# Tuning a minibinder against the putative transcriptional regulator ycf27

The target is the putative transcriptional regulator ycf27 from Actinoplanes.

Target sequence: MDQPLVVVAEDDRDVRDLLTFFLEKAGYRTIGAHDGATAARLLTTTRPAALITDVHMPDMNGMDLCRLARRTFATQDIPIIMFSANTHQHDMQAGITAGADSYLPKPLSPSAVVSRLDELLSAGGLRRRDDVPAHTRAAVGGVFTLAGS

Starting binder sequence: MTIRELVKKHAPNSKAIGQEFFDRMDIIAKEPDKKKRARDLSIIFRYFRGAYRELKAQGNPDAEEVKEFLKDFRKVLKKEERKASQ

Here is the predicted structure of the unmutated complex.
């Protein structure tokens, strides 16, 4: 009955609105944060079931936010999905090293984000390295991003 | 042009726009609350406007399909916003 709470950290209001819209339609509760400092406070005050964060944000960036979540007892095991326009291998590896469970490309596919979050939460919060973006054929979300099965 | 006509025009043969968006727009078209319809459409429209700018900056040819979609989408959104303000 309780919908899992997801913190969505993204400074672009239009991207944040889209993510929260699709996550809520998928059965999640969301709290948006327009910067890393706000997201960091939400991690401790709301104890979310997951974090979805842009890499590039003012003040505390997404890498720092991941490191904070992993050092905080209440959030150290939650799923963390990062997203960025930069999908070069070293950037993806930096995200995984900082503690992310997945690193997805922009422009975002809402279905890919929801699907990945469902997977991570079904696995009981076990962290795995998932560093291969699936989005290579459809520029703005698409069926191809669901090809993992 | 209606929401359903927008979907029927652009969903066939789309390469740049995920089916999830067209499926969502079909659901929105059935929503009886005029204000909710316009608000939900605006969320999707604003996202594609930003995505178009990103694709264009990357030199991605999918930008042209998104541009044509946005031209029609803007008209549909404007019509829905007028309905919602009544």
């Amino acid at each position: 009955m309780d919908q899992p709470l997801v913190v969505v950290a993204e400074d672009d209001r239009d991207v944040r609105d889209l993510l929260t819209f699709f996550l809520e339609k998928a059965g999640y509760r969301t709290i948006g944060a327009h910067d890393g400092a706000t997201a960091a406070r939400l991690l401790t005050t709301t104890r979310p079931a997951a974090l979805i964060t842009d890499v590039h944000m003012p003040d505390m960036n997404g890498m720092d936010l991941c490191r904070l979540a992993r050092r905080t007892f209440a959030t150290q095991d939650i799923p963390i999905i990062m997203f960025s326009a930069n999908t070069h291998q070293h950037d993806m590896q930096a995200g995984i090293t900082a503690g992310a469970d997945s690193y997805l490309p922009k422009p975002l596919s809402p279905s890919a984000v929801v699907s990945r979050l469902d997977e991570l939460l079904s696995a009981g919060g076990l962290r795995r390295r998932d560093d291969v973006p699936a989005h290579t054929r459809a520029a703005v979300g698409g069926v191809f991003t669901l090809a993992g099965s | 042009m209606t929401i359903r006509e927008l979907v029927k025009k652009h969903a066939p043969n789309s390469k740049a726009i995920g089916q999830e968006f067209f499926d969502r727009m079909d659901i929105i078209a059935k929503e009886p609350d005029k204000k909710k319809r316009a608000r939900d459409l605006s969320i999707i429209f604003r996202y594609f406007r930003g995505a178009y700018r990103e694709l264009k900056a990357q030199g991605n040819p999918d930008a042209e399909e998104v541009k044509e979609f946005l031209k029609d989408f803007r008209k549909v959104l404007k019509k829905e916003e007028r309905k919602a303000s009544q």

All structures and effects on binding here are computed predictions, presumably reasonable but not measured.

## F21→D

Problem: The starting design is our first reference. Its F21, in helix 2, nestles against target L18, F22 and P110. What does an aspartate do here?

Solution: F21→D greatly reduces predicted binding. The mutant cannot be placed reliably on the target, probably because a charged group replaces a ring that covered a hydrophobic patch.

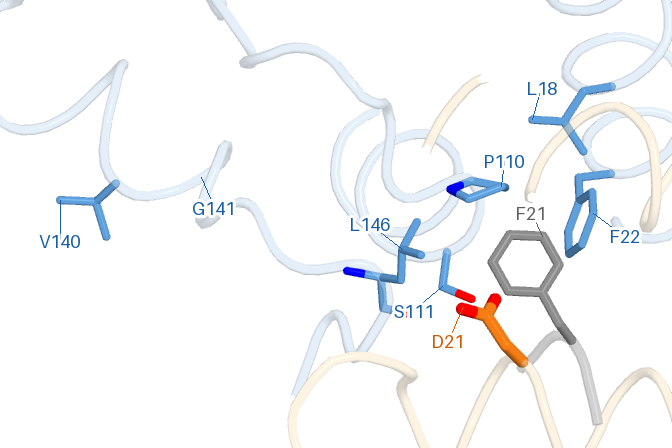
F21→D, with the old side chain in gray, the new one in orange, and target residues including L18, F22 and P110 in blue. Dashes in these pictures mark polar contacts in a single prediction; some don't hold up in repeat predictions, and the text doesn't count them.

## R24→E

Problem: Binder R24, also in helix 2, lies against target F21, F22 and K25. How does reversing its charge affect the design?

Solution: Predicted binding is essentially unchanged by R24→E, so the reference stays. E24 keeps the same neighbors and forms a salt bridge with target K25, while the binder shifts and its K36 no longer sits near that lysine. The contacts do not explain why better-matched charges bring no gain.

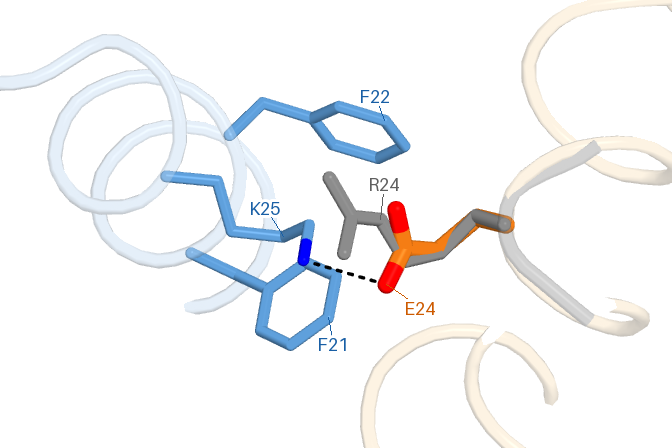
R24→E beside target F21, F22 and K25.

## E20→Q/L55→H

Problem: Binder E20 in helix 2 touches target P110 and hydrogen-bonds to S111, while binder L55 in helix 3 has no steady partner. What happens with glutamine and histidine in their places?

Solution: E20→Q/L55→H is a poorer predicted binder. Yet in the shifted complex, Q20 keeps the old contacts and adds a hydrogen bond to target S109, and H55 reaches target P107. These contacts do not account for the loss, and neither change can be singled out.

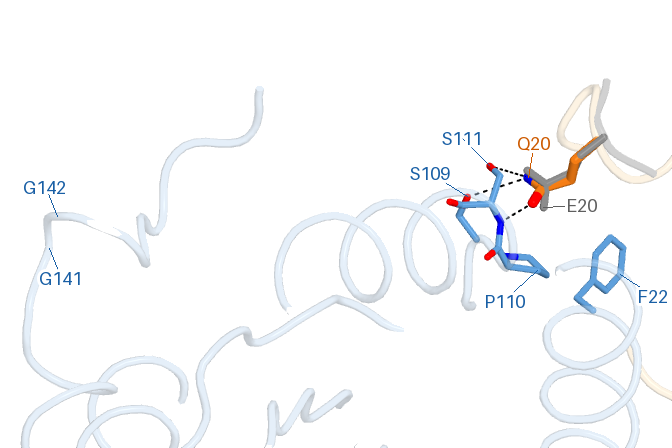
E20→Q near target F22, S109, P110 and S111.

## E54→L

Problem: Binder E54 in helix 3 only grazes target P107. What follows if it becomes leucine?

Solution: E54→L improves predicted binding, and this mutant becomes the reference. L54 settles against target loop residues A85, K106 and P107, and the binder moves so that its L55 also meets P107. Leucine likely suits the nonpolar surface offered by alanine, proline and the carbon stem of lysine better than a carboxylate does.

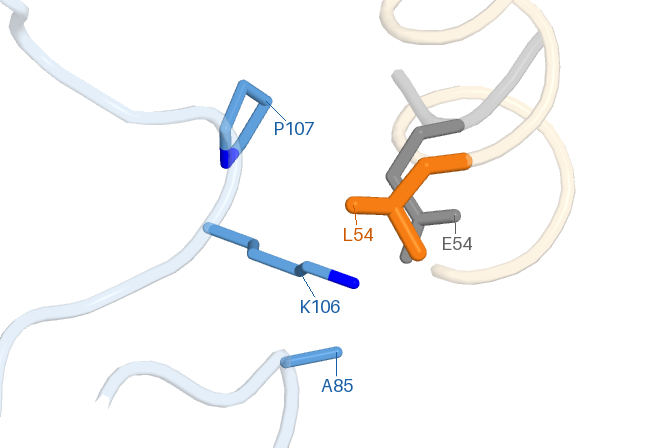
E54→L with target A85, K106 and P107.

## L54→G

Problem: What if binder L54 now becomes glycine, which has no side chain?

Solution: L54→G scores below the reference. Position 54 lets go of target A85, K106 and P107. As the binder shifts, its A51 also leaves target P107 and its E20 leaves target P110. Lost packing is a likely cause, and glycine may also loosen the helix.

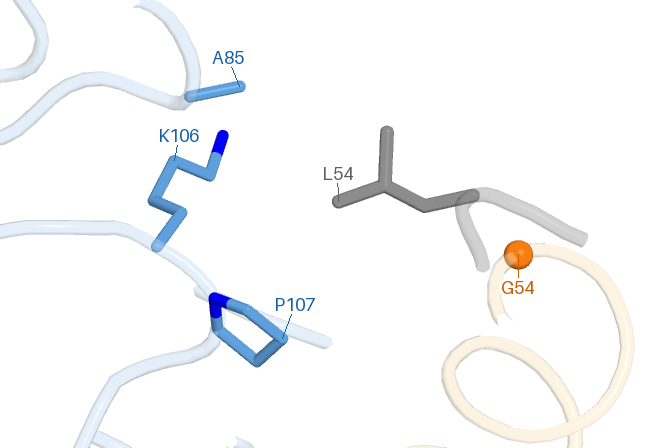
L54→G opposite target A85, K106 and P107.

## K36→P/Y47→W

Problem: In helix 3, binder K36 sits near the like charge of target K25. Binder Y47 contacts target V15 and L18 and hydrogen-bonds to the backbone of L108. How do proline and tryptophan fare?

Solution: Predicted binding is much weaker with K36→P/Y47→W, and no dependable complex emerges. Proline could disturb the helix, and tryptophan lacks tyrosine's hydroxyl. Either change, or both, may be responsible.

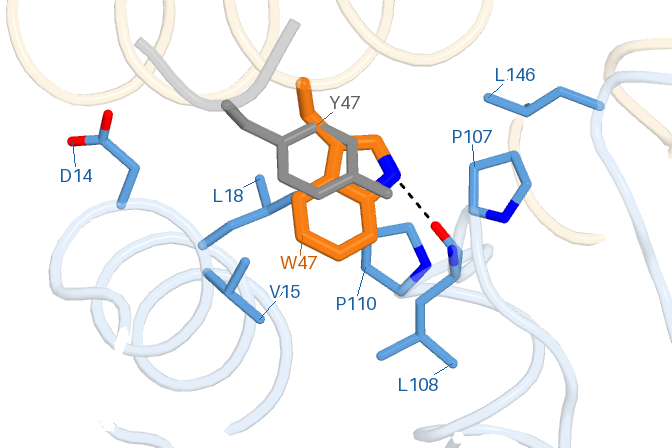
Y47→W among target residues including V15, L18, P107 and L108.

## F21→K/R24→E

Problem: Binder F21 and R24 both touch target F22. What comes of making them lysine and glutamate?

Solution: F21→K/R24→E is computed to be highly unfavorable, and the binder's placement becomes uncertain. Since R24→E alone is neutral in the starting design, suspicion falls on the lysine. Like aspartate, it would put a charge against target L18, F22 and P110.

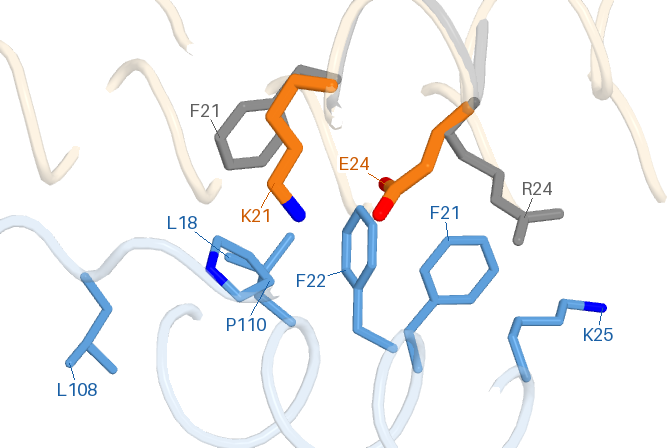
F21→K/R24→E laid onto the reference pose, near target L18, F21, F22, K25 and P110.

## I43→L

Problem: Binder I43 in helix 3 rests on D17, L18 and F21 of a target helix. Does its isomer leucine behave differently?

Solution: I43→L scores about level with the reference and is not carried forward. L43 touches the same residues, and a shift brings binder E20 against target F22. This site seems to accept either branching pattern in a hydrophobic side chain of this size.

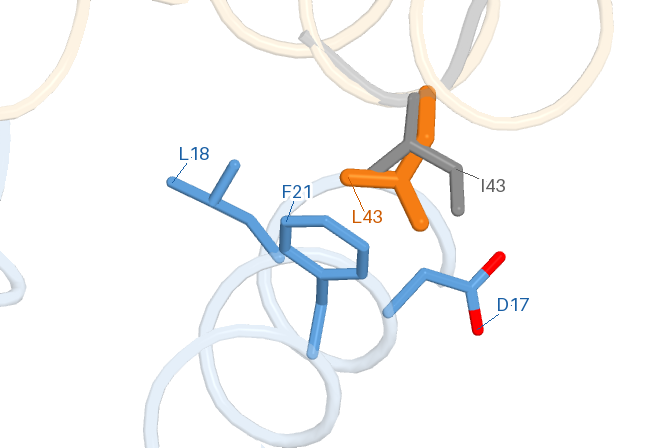
I43→L with target D17, L18 and F21, the old binder laid onto the new pose.

## I44→V/Y47→I

Problem: Binder I44 in helix 3 just brushes target L18, which binder Y47 also contacts. What is the effect of smaller aliphatic residues at both positions?

Solution: I44→V/Y47→I is a far poorer predicted binder, with no trustworthy docking arrangement. Isoleucine offers neither tyrosine's ring for target V15 and L18 nor a hydroxyl for the L108 backbone. That is a plausible cause, though the valine may contribute.

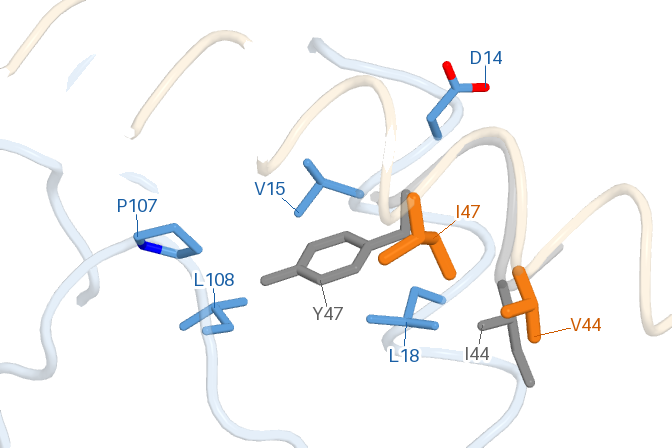
I44→V/Y47→I laid onto the reference pose, beside target V15, L18 and L108.

## R24→Y/A51→L

Problem: Binder R24 faces target F21, F22 and K25, and the small binder A51 in helix 3 touches target P107. What do tyrosine and leucine do there?

Solution: R24→Y/A51→L sharply reduces predicted binding. Both positions keep their neighbors, but binder L54 loses target A85, K106 and P107. The bulkier L51, about a helical turn away, may hold L54 off that surface, although its effect is not isolated.

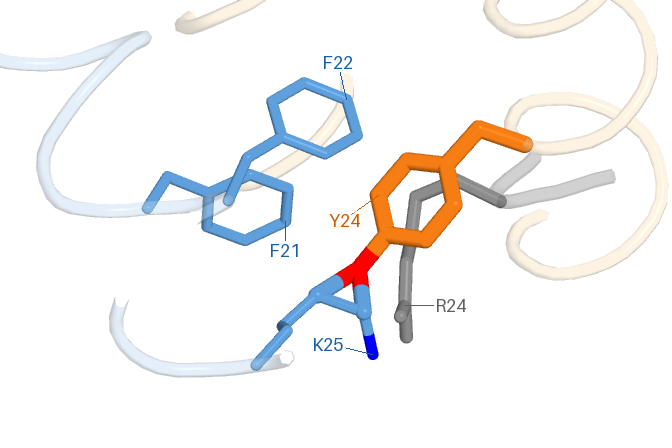
R24→Y next to target F21, F22 and K25.

## D40→V/I44→F

Problem: Binder D40 in helix 3 leans on target F21, and binder I44 lies near target L18. How does the design respond to valine and phenylalanine?

Solution: D40→V/I44→F scores far below the reference. V40 still meets target F21 and F44 reaches target L18 and F22, but the binder adopts a different pose. The added bulk may force an arrangement that suits the rest of the interface less well.

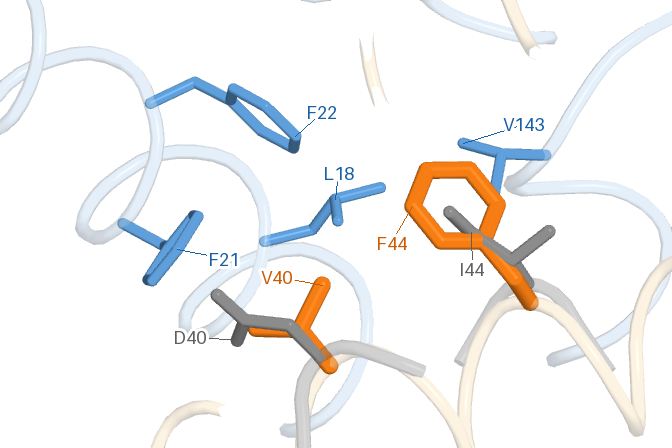
D40→V/I44→F near target L18, F21 and F22, the old binder laid onto the new pose.

## I43→N

Problem: What happens when binder I43 becomes asparagine, similar in size but polar?

Solution: I43→N makes predicted binding much weaker. N43 hydrogen-bonds to target D14 and still touches L18, but gives up D17 and F21. Elsewhere, binder Q58 gains a hydrogen bond to the target K106 backbone, while binder E20 and R24 lose target P110 and K25, respectively. The new bonds apparently cannot repay the lost hydrophobic packing.

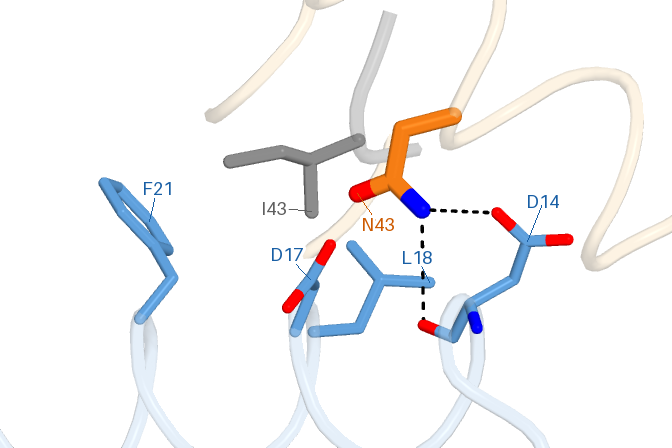
I43→N with target D14, D17, L18 and F21.

## L54→W/L55→M

Problem: Binder L54 and L55 share target P107. How do tryptophan and methionine compare with these leucines?

Solution: L54→W/L55→M is computed to be unfavorable. The binder shifts, W54 only skims target A85, M55 finds no lasting partner, and binder A51 loses target P107. Both replacements are hydrophobic, so shape seems to matter here as well.

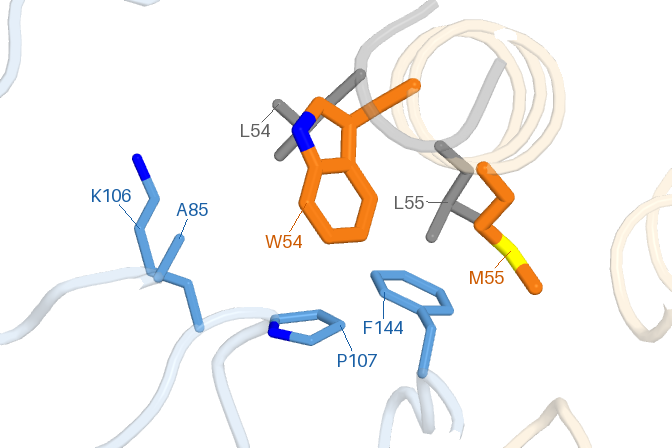
L54→W/L55→M near target A85, K106, P107 and F144.

## E20→I/I43→W

Problem: In the reference, binder E20 hydrogen-bonds to target S109 and S111. What results from isoleucine here, together with tryptophan at binder position 43?

Solution: Predicted binding is greatly reduced for E20→I/I43→W, which has no reliable position on the target. Isoleucine's side chain cannot hydrogen-bond to the serines, and tryptophan may overfill a site that accepts leucine. The two effects cannot be separated.

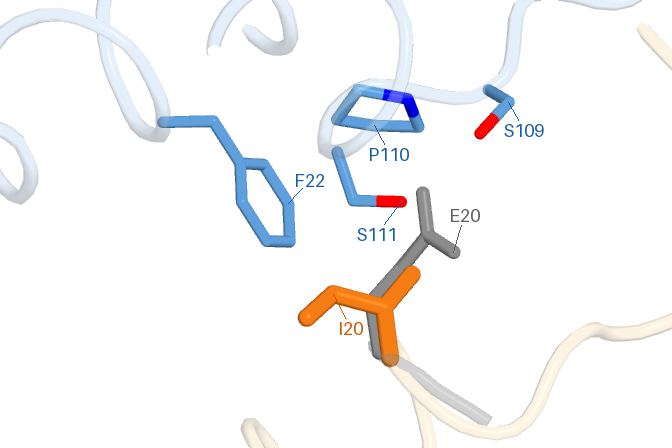
E20→I laid onto the reference pose, with target F22, S109, P110 and S111.

## R46→I

Problem: Binder R46 in helix 3 forms salt bridges with target D14 and D17, but also lies near the positive target R13. What does an uncharged isoleucine do?

Solution: R46→I gives a much poorer predicted binder, without a well-defined complex. Pairing with the aspartates appears to matter more than any repulsion from target R13.

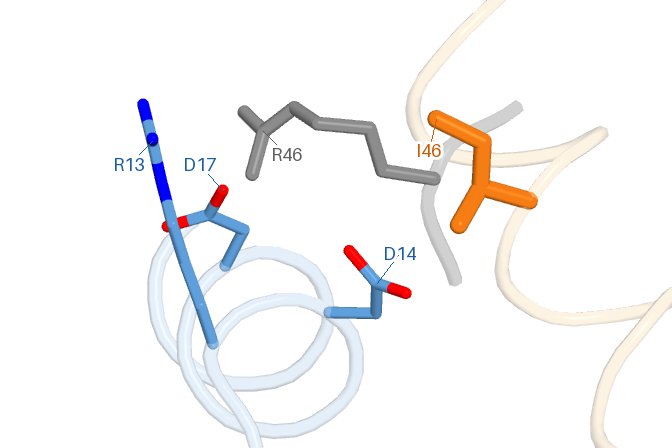
R46→I beside target R13, D14 and D17.

## R24→E/F48→L

Problem: Binder F48 in helix 3 makes no consistent contact with the target. What happens when it becomes leucine alongside the charge reversal at binder position 24?

Solution: Predicted binding is stronger with R24→E/F48→L, and both changes join L54 in the new reference. E24 replaces a like-charge pairing with a salt bridge to target K25, and L48 meets target L146. The binder shifts, bringing its E20 against target F22 and parting its K36 from target K25. The earlier neutral result for R24→E suggests a role for L48, but that mutant lacks L54, so the credit stays with the pair.

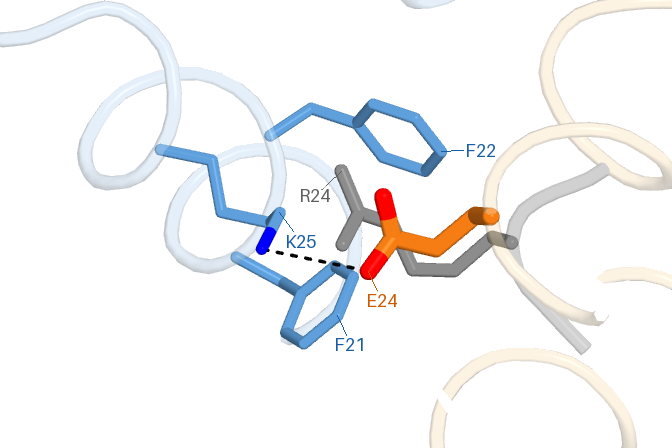
R24→E facing target F21, F22 and K25.

## Y47→W

Problem: How does tryptophan fare at binder position 47 as the only change to this reference?

Solution: Y47→W scores far below the reference. W47 keeps target V15 and L18 and spreads onto P107 and L108, but the hydrogen bond to the L108 backbone disappears, and binder E20 loses target F22. A broader ring seems a poor substitute for that bond.

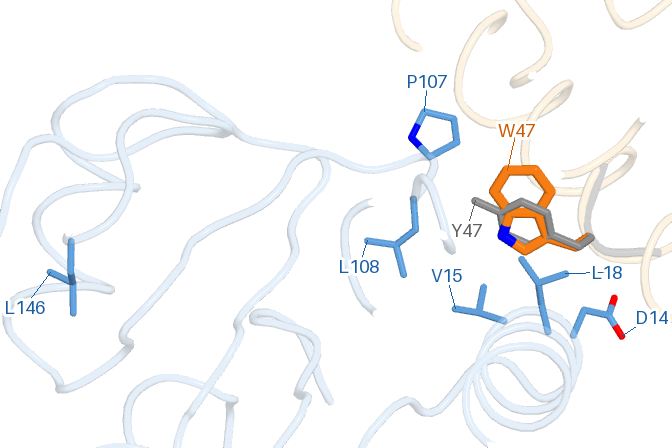
Y47→W surrounded by target residues including V15, L18, P107 and L108.

## What this target wants from a binder

The best design carries R24→E/F48→L/E54→L and is a far better predicted binder than the start.

Final binder sequence: MTIRELVKKHAPNSKAIGQEFFDEMDIIAKEPDKKKRARDLSIIFRYLRGAYRLLKAQGNPDAEEVKEFLKDFRKVLKKEERKASQ

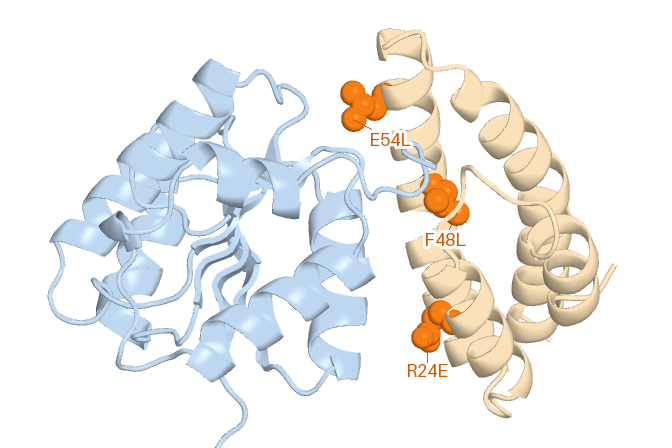
The final complex, with the target in pale blue, the binder in pale orange and side chains that differ from the start as orange spheres.

The predictions favor a hydrophobic center over target L18, F21, F22 and P110, with phenylalanine at binder position 21 and isoleucine or leucine at 43. Around it they favor specific polar partners: binder Y47 for the target L108 backbone, and binder R46 for target D14 and D17. The confidently modelled final complex also has hydrogen bonds from binder E20 to target S109 and S111, and from the backbone of binder A16 and I17 to that of target A147 and L146.

The predicted gains come from leucine at binder position 54, against target K106 and P107, and from binder E24 and L48 together, which meet target K25 and L146.

The same predictions argue against a charge at binder position 21, a polar residue such as asparagine at 43, glycine at 54, and giving up R46 or Y47. They also urge caution with extra bulk along helix 3: every mutant that enlarges position 43, 44, 47 or 51, or puts tryptophan at 54, scores below its reference, though most carry a second change.